Designing a minibinder against an Acinetobacter Panacea domain protein

The site posed a problem of mixed chemistry. It offered aromatic rings, which suit close packing by nonpolar side chains, alongside acidic and basic groups, which are costly to take out of water unless they find partners. A binder had to accommodate both at once. The target was an antitoxin SocA-like Panacea domain-containing protein from Acinetobacter sp. MF4640.

Target sequence: MTNDREKWVEVNKMMKALDVANYIVDFVSRSHPDEKLTHVKLQKIIYYSYATFLKEKGLSLFPEKIEKWQYGPVVRSVYDQFKSFGYSHISSPKTELIMSVEATGAVKFEYKKFDDSVIQQIPGANETIDKVVSSLISHDAFDLVEMTHQEDSWKKFESLILKREPNLFYTNEEILNCSKKVV

The starting design was a 73-residue minibinder: MSEEEIKKEIKELLFRILVLIIDEEDKGVPDEETMKKYMDTLKEFRKEFKESSGDQLEELLEKVEKLLEILQN

In silico complex, binder last:
Amino acid sequence: MTNDREKWVEVNKMMKALDVANYIVDFVSRSHPDEKLTHVKLQKIIYYSYATFLKEKGLSLFPEKIEKWQYGPVVRSVYDQFKSFGYSHISSPKTELIMSVEATGAVKFEYKKFDDSVIQQIPGANETIDKVVSSLISHDAFDLVEMTHQEDSWKKFESLILKREPNLFYTNEEILNCSKKVV
Amino acid sequence: MSEEEIKKEIKELLFRILVLIIDEEDKGVPDEETMKKYMDTLKEFRKEFKESSGDQLEELLEKVEKLLEILQN
Repeated sequence: MTNDREKWVEVNKMMKALDVANYIVDFVSRSHPDEKLTHVKLQKIIYYSYATFLKEKGLSLFPEKIEKWQYGPVVRSVYDQFKSFGYSHISSPKTELIMSVEATGAVKFEYKKFDDSVIQQIPGANETIDKVVSSLISHDAFDLVEMTHQEDSWKKFESLILKREPNLFYTNEEILNCSKKVV
Repeated sequence: MSEEEIKKEIKELLFRILVLIIDEEDKGVPDEETMKKYMDTLKEFRKEFKESSGDQLEELLEKVEKLLEILQN
């Protein structure tokens, strides 16, 4: 247990919320290909994946803060990458764009292939994410937003959220005490 | 449209409105007072949605469609 916690802290420093987001997008495309995944629904699934992992393992799934927005919990780095989809389905992960020069001298642009190896190194992370996705993916995005609005961690801050008060973050204590059990 | 189809459409359009007012802030929701008005309107529409059946849902769909049209222009 002690060695596992020390390894977890080291690996957790490397994992980003975007890695979790890309894992979810990839898993949905493979295992739930007929389901719609909007960027707002993605944020709710990330939030409940984080909450479930925290409840089951006592650890933060990623180091980024989760902000309190008008449509519920949001990780800003993920928002910045996926907001361009608007209300449309997310068709592919947001990986690094790579430029290369071919032997002919032509310039080629391609997205780096998604690699879930970071997620796989974290014990229980992929299993937790998979089951949260499977539980939530069939819900309409607005219903998931409403679900987060019913939690005291959002609800008692509603006035501040609507006036766009800066730096409203979910705490792990709030998540443990207030978040709905989804699995 | 069946009642279930109408309900699904209302939910979809309410979500589109939510995305427009929050993600496209520079398009017409420039301040706190306006944001509050739109969020209060969405809250009222959600309450009406939960309390409505039959013709009331058709009337609600029309209201939601009109709001979305206004926001997109």

Every structure here, and every gain, loss or tie, was estimated by computation and not measured.

At the start, the binder's first helix lay against target Tyr71, Tyr79, Tyr87 and Phe142. Its second helix reached target Leu162 and the acids Asp143, Glu146 and Glu158. Each round edited the parent sequence, meaning the best design so far, and was compared with it.

Round 1. The edit p.Met39Gly gave higher predicted affinity. Binder Met39, in the second helix, had packed against target Gln70 and Leu162, whereas glycine only grazed Gln70 and Tyr71. The binder shifted, bringing its Val19, Ile21 and Ile22 against target Tyr87, Tyr71 and Tyr79, respectively, while its Asp23 lost hydrogen bonds to target His39 and Tyr71. Removing the side chain may have let the first helix settle onto the tyrosines. This design became the parent sequence.

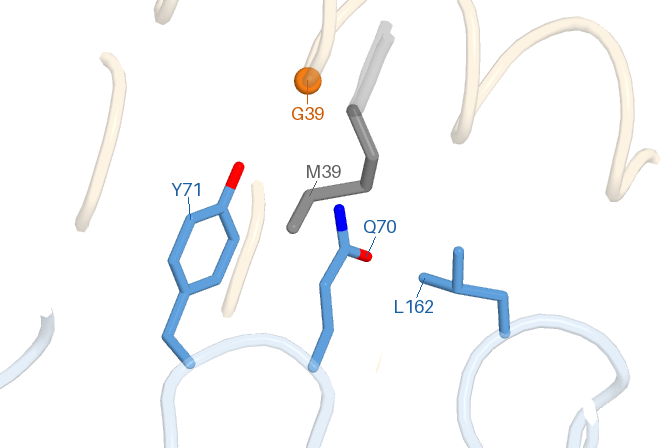
The edit p.Met39Gly near target Gln70, Tyr71 and Leu162, with the old side chain gray, the new one orange and target residues blue. In every panel, a dashed line is a polar contact in that particular model; the text follows the consensus of the predictions, so the two can differ.

Round 2. With p.Arg16Lys and p.Glu32Asp, predicted affinity was essentially unchanged. In the first helix, Lys16 rested on target Tyr87 as arginine had. In the second, Asp32 kept the contact with target Lys163 and added a salt bridge to Arg164, while the bridge from binder Glu12 to target Lys36 disappeared. Both edits preserved charge, which may explain why the pair was tolerated. Neither was kept.

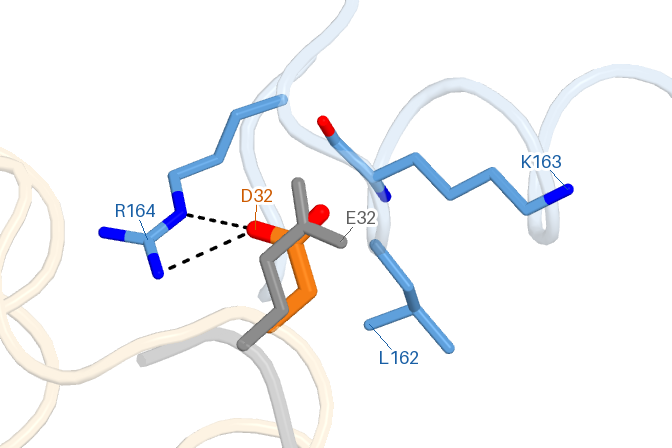
The edit p.Glu32Asp beside target Leu162, Lys163 and Arg164.

Round 3. Predicted affinity was lower after p.Arg16Tyr and p.Leu18Met. Tyr16 still lay on target Tyr87, and Met18, also in the first helix, added target Val40 to leucine's partners, Tyr71 and Phe142. Binder Glu12 again lost its salt bridge. The contacts offered no clear explanation, although the lost positive charge or methionine's flexibility could have mattered. The parent sequence stood.

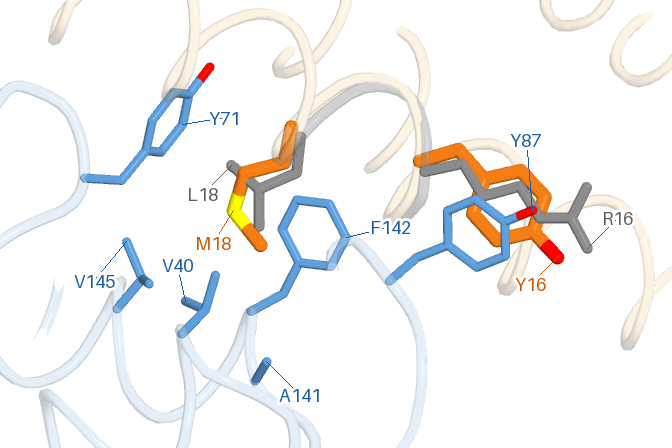
The edits p.Leu18Met and p.Arg16Tyr, with target Val40, Tyr71, Tyr87 and Phe142.

Round 4. The single edit p.Leu42Ala left predicted affinity much lower. Leu42 had reached from the second helix to target Phe142, but alanine gave up that contact and only brushed Tyr71. Salt bridges gained elsewhere, to target Asp140, Glu158 and Arg164, did not compensate. Nonpolar cover for the Phe142 ring appeared to be worth more than these ion pairs, and leucine was retained.

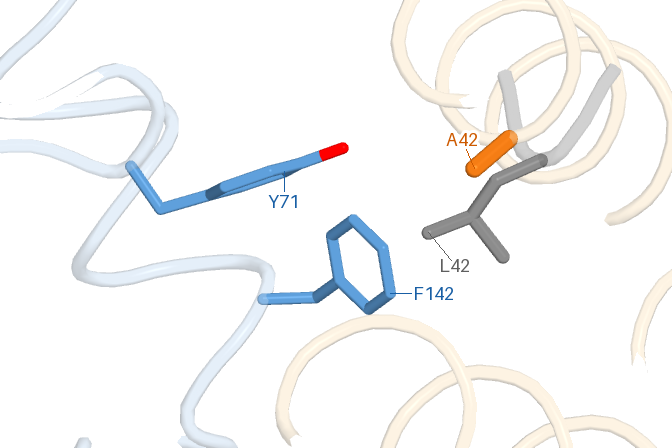
The edit p.Leu42Ala near target Tyr71 and Phe142.

Round 5. Combining p.Leu18Tyr with p.Asp26Tyr produced far lower predicted affinity. Tyr18 kept leucine's aromatic partners but brought extra bulk and a hydroxyl. Binder Asp26, in the first helix, had formed salt bridges with target Arg76 and Lys83, despite lying close to the like charge of Asp80. Tyr26 still packed against target Trp69 and Tyr79 but traded the bridges for hydrogen bonds to Arg76 and Asp80. Crowding at 18 or the lost charge at 26 could have been responsible, and both edits were dropped.

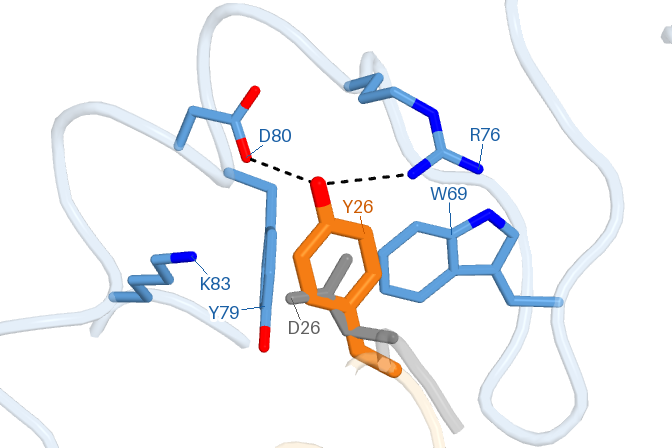
The edit p.Asp26Tyr among target Trp69, Arg76, Tyr79, Asp80 and Lys83.

Round 6. Much lower predicted affinity followed p.Leu14Glu, p.Arg16Gln and p.Leu18Asn, all in the first helix. Binder Leu14 and Leu18 had both covered target Phe142, and Arg16 had met Tyr87. The variant could not be placed on the target with confidence, so its contacts were unknown. Putting polar groups where leucines had faced an aromatic ring was a plausible cause. The parent sequence remained in place.

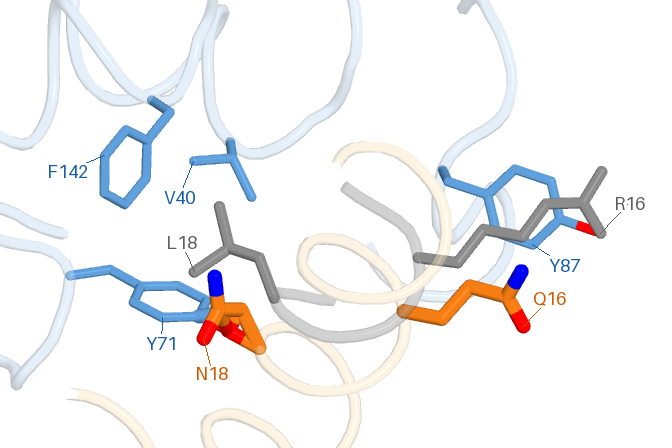
The edits p.Leu18Asn and p.Arg16Gln, with target Val40, Tyr71, Tyr87 and Phe142.

Round 7. The pair p.Leu20Phe and p.Arg46Glu lowered predicted affinity. Binder position 20 had no consistent contact with the target before or after. Arg46, in the second helix, had packed against target Phe142 and formed a salt bridge with Glu146. Glutamate kept the packing but lost the bridge and sat close to target Asp140. Repulsion at this acidic patch was the likelier explanation, though it was not tested alone. Neither edit was carried forward.

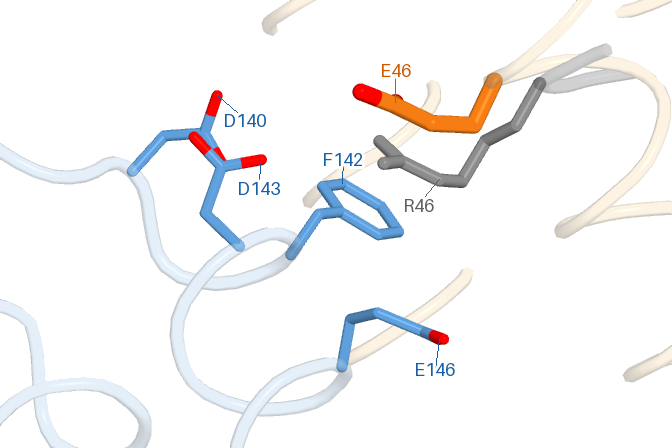
The edit p.Arg46Glu facing target Asp140, Phe142, Asp143 and Glu146.

Round 8. For p.Glu12Ser with p.Ile21Leu, both in the first helix, predicted affinity was much higher. Ser12 gave up the salt bridge to target Lys36 and found no lasting partner, while Leu21 packed against target Tyr71 as isoleucine had. Elsewhere, binder Met35 gained packing and a backbone hydrogen bond with target Gln70, and the backbone of binder Pro30 bonded to target Arg164. Leucine branches farther from the backbone and suits helices better than isoleucine, so it may have improved the fit, but the two edits could not be separated. Both entered the parent sequence.

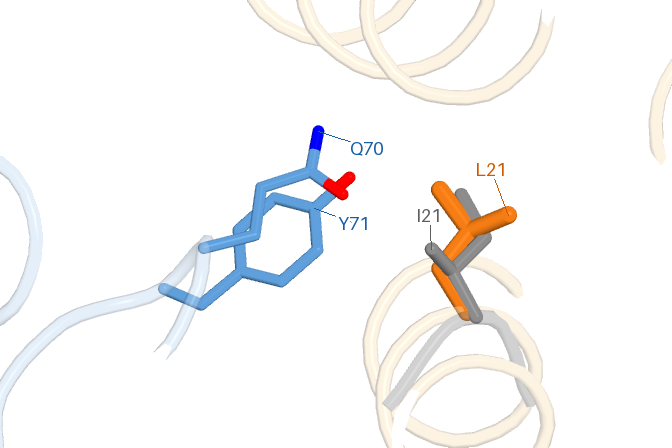
The edit p.Ile21Leu beside target Gln70 and Tyr71.

Round 9. Predicted affinity came out lower with p.Glu25Met and p.Lys36Phe. Binder Glu25, in the first helix, had packed against target Trp69 and Gln70 and hydrogen-bonded to the Gln70 backbone. Methionine, which has no carboxylate to make that bond, contacted target Arg164 instead. Phe36, in the second helix, simply kept lysine's contact with target Leu162. The lost polar anchor may have contributed, as may packing lost by binder Leu14 and Ile22. The edits were discarded.

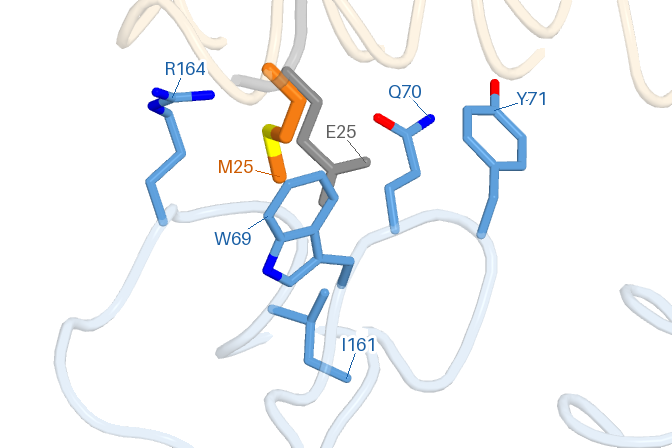
The edit p.Glu25Met near target Trp69, Gln70, Tyr71 and Arg164.

Round 10. The edits p.Val19His and p.Ile21's successor change, p.Leu21Val, led to lower predicted affinity. Binder Val19 had sat against target Gly86 and Tyr87. Histidine also reached Thr38, His39 and Val40, hydrogen-bonding to Thr38, but binder Phe15 lost its packing on target Val40 and Ala141. Val21 still touched target Tyr71. The larger histidine may have displaced its neighbor, or the shorter valine may have covered the ring less well. The parent sequence was unchanged.

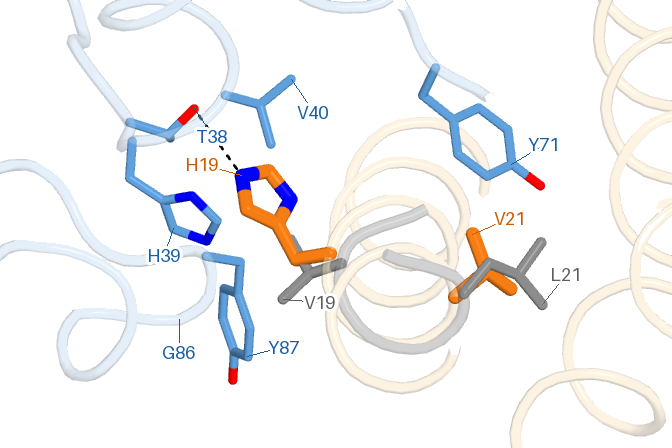
The edits p.Val19His and p.Leu21Val, with target Thr38, His39, Val40, Tyr71, Gly86 and Tyr87.

Round 11. On its own, p.Phe15Glu left predicted affinity about the same. This first-helix phenylalanine had touched target Thr38, Val40, Tyr87, Ala141 and Phe142. Glutamate kept only Thr38 and Ala141, adding a hydrogen bond to the threonine, while binder Leu18 picked up target Val40. Despite its broad contact, the ring seemed dispensable, perhaps because these gains offset its loss. The edit was not adopted.

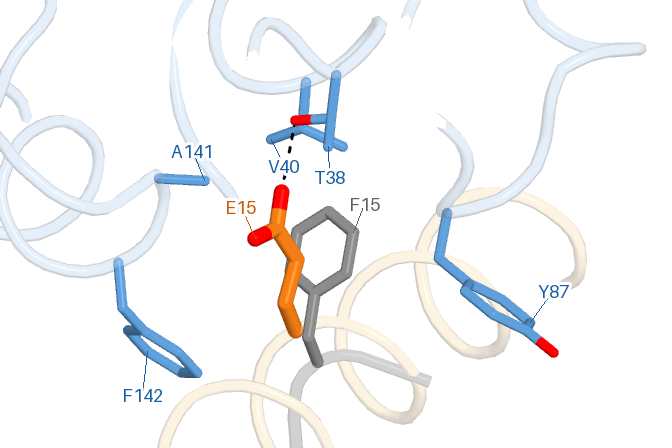
The edit p.Phe15Glu among target Thr38, Val40, Tyr87, Ala141 and Phe142.

Round 12. After p.Leu18Phe alone, predicted affinity was far lower. The ring added target Val40 and Val145 to Tyr71 and Phe142, but binder Met35 lost its hold on target Gln70, and the backbone of binder Val29 lost its bond to target Arg164. Extra bulk here may have disturbed the fit farther along the interface. Since polar asparagine and flexible methionine had also appeared in weaker-scoring designs, the position seemed to need leucine's particular shape, and leucine stayed.

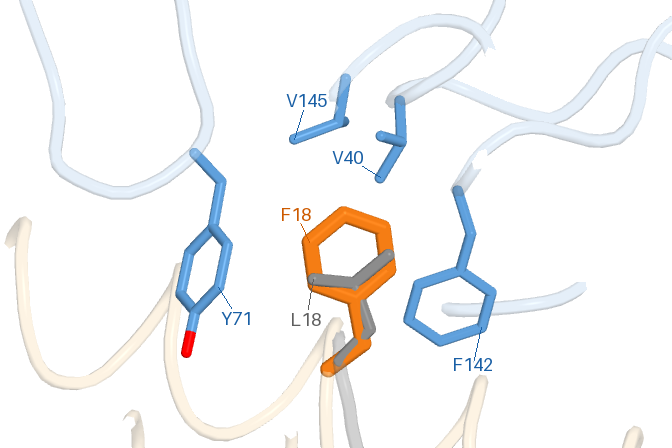
The edit p.Leu18Phe among target Val40, Tyr71, Phe142 and Val145.

Round 13. Together, p.Arg16Gln and p.Arg46Lys gave lower predicted affinity. Gln16 maintained the contact with target Tyr87. Lys46 still packed against target Phe142, but its salt bridges went to Asp140 and Asp143, where arginine's had gone to Asp143 and Glu146. Such similar contacts left the cause uncertain. Either the charge at 16 or arginine's broad guanidinium group at 46 may have been missed. Both arginines were kept.

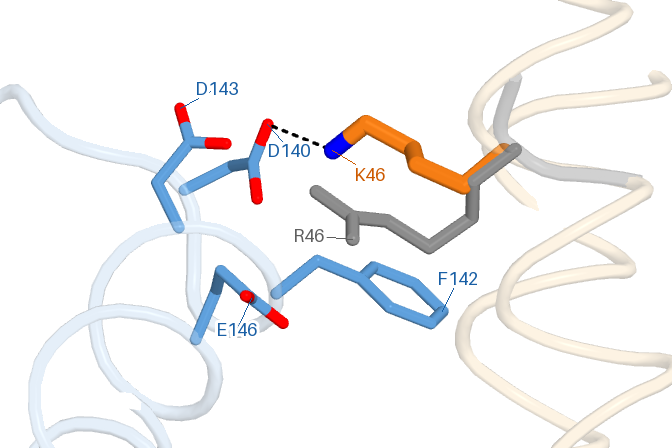
The edit p.Arg46Lys facing target Asp140, Phe142, Asp143 and Glu146.

Round 14. Reversing two charges in the second helix, with p.Glu32Lys and p.Lys36Glu, made predicted affinity lower. Binder Glu32 had packed against target Leu162 and Lys163. Lysine left Leu162, hydrogen-bonded to the Lys163 backbone and lay against Arg164, while binder Glu36 stayed on Leu162. The backbones of binder Val29 and Pro30 both lost their bonds to Arg164. A positive charge beside these basic target residues may have unsettled that region. The swap was set aside.

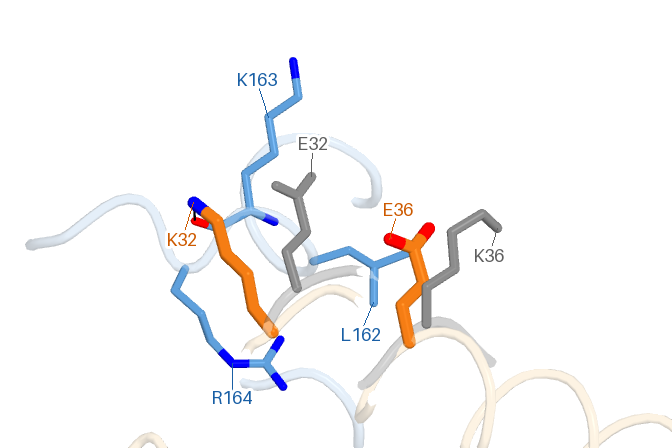
The edits p.Glu32Lys and p.Lys36Glu near target Leu162, Lys163 and Arg164, with the old binder laid onto the new pose.

Round 15. Predicted affinity was much lower for p.Glu25Met, p.Val29Leu and p.Glu32Gln. Met25 packed against target Trp69 and Gln70 without glutamate's hydrogen bond. Leu29, in the loop between the helices, lost the backbone bond to target Arg164, and Gln32 bonded to the target Lys163 backbone but left Leu162. Binder Met35 also came away from target Gln70 and Leu162. The whole region appeared to loosen, though no single edit could be blamed, and none was retained.

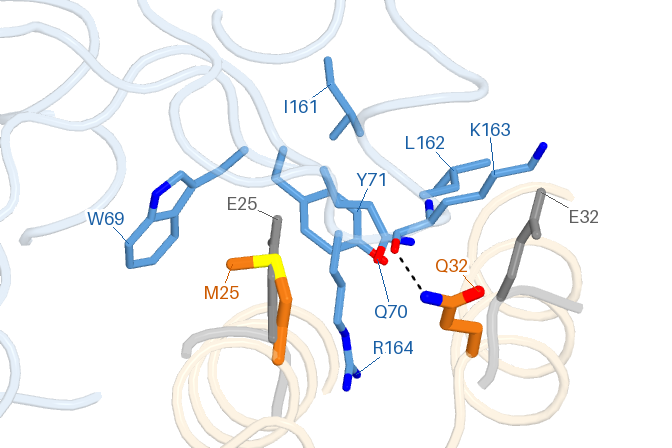
The edits p.Glu25Met and p.Glu32Gln, with target Trp69, Gln70, Leu162, Lys163 and Arg164.

Round 16. The combination of p.Phe15Leu, p.Pro30Asn and p.Lys43Phe yielded higher predicted affinity. Leu15 kept only target Thr38 and Tyr87, and Asn30, in the loop, lost proline's backbone bond to target Arg164, which now bonded to the backbone of binder Glu25. In the second helix, Lys43 had lacked a regular partner, whereas Phe43 packed against target Tyr71, Phe142, Val145 and Glu146. This added aromatic packing was a plausible source of the gain, although it was not isolated. All three edits were kept.

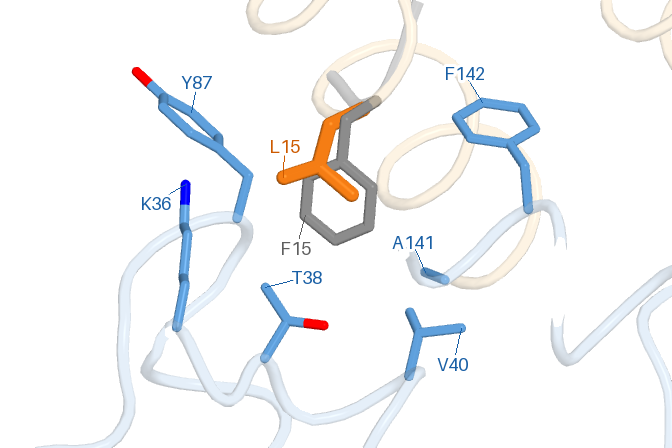
The edit p.Phe15Leu near target Thr38, Val40, Tyr87, Ala141 and Phe142.

The design from round 16 was the best overall, with a confidently modelled interface and much higher predicted affinity than the start. It carried p.Glu12Ser, p.Phe15Leu, p.Ile21Leu, p.Pro30Asn, p.Met39Gly and p.Lys43Phe.

Final sequence: MSEEEIKKEIKSLLLRILVLLIDEEDKGVNDEETMKKYGDTLFEFRKEFKESSGDQLEELLEKVEKLLEILQN

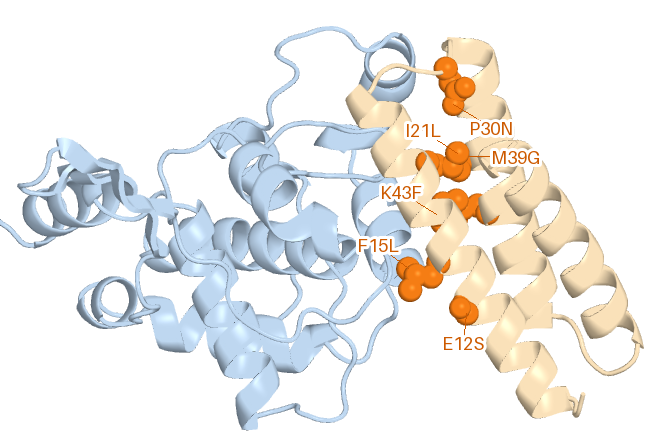
The whole final complex, with the target pale blue, the binder pale orange and the side chains that differ from the start shown as orange spheres.

Above all, the predictions favored well-fitted nonpolar packing on target Tyr71 and Phe142. Binder Leu18 and Leu42 had the clearest support, since a single edit at either sharply lowered predicted affinity. Leu14, Leu21, Ile22 and Phe43 completed this surface in the best design. Glycine was preferred to methionine at binder position 39, whereas position 15 tolerated quite different side chains.

Around that core, and on evidence from combined edits, the predictions favored charges matched to the target. These were binder Arg46 at target Asp140, Asp143 and Glu146, binder Asp26 at target Arg76 and Lys83, and an acid at binder position 32 near target Lys163 and Arg164. They also favored binder Glu25 at the target Gln70 backbone and a basic residue at binder position 16 against target Tyr87. The changes to avoid were aromatic bulk at binder position 18, shrinking position 42, and probably polar groups at 14 and 18 or reversed charges at 32 and 46. Additional contacts were not enough to raise predicted affinity when the existing fit suffered.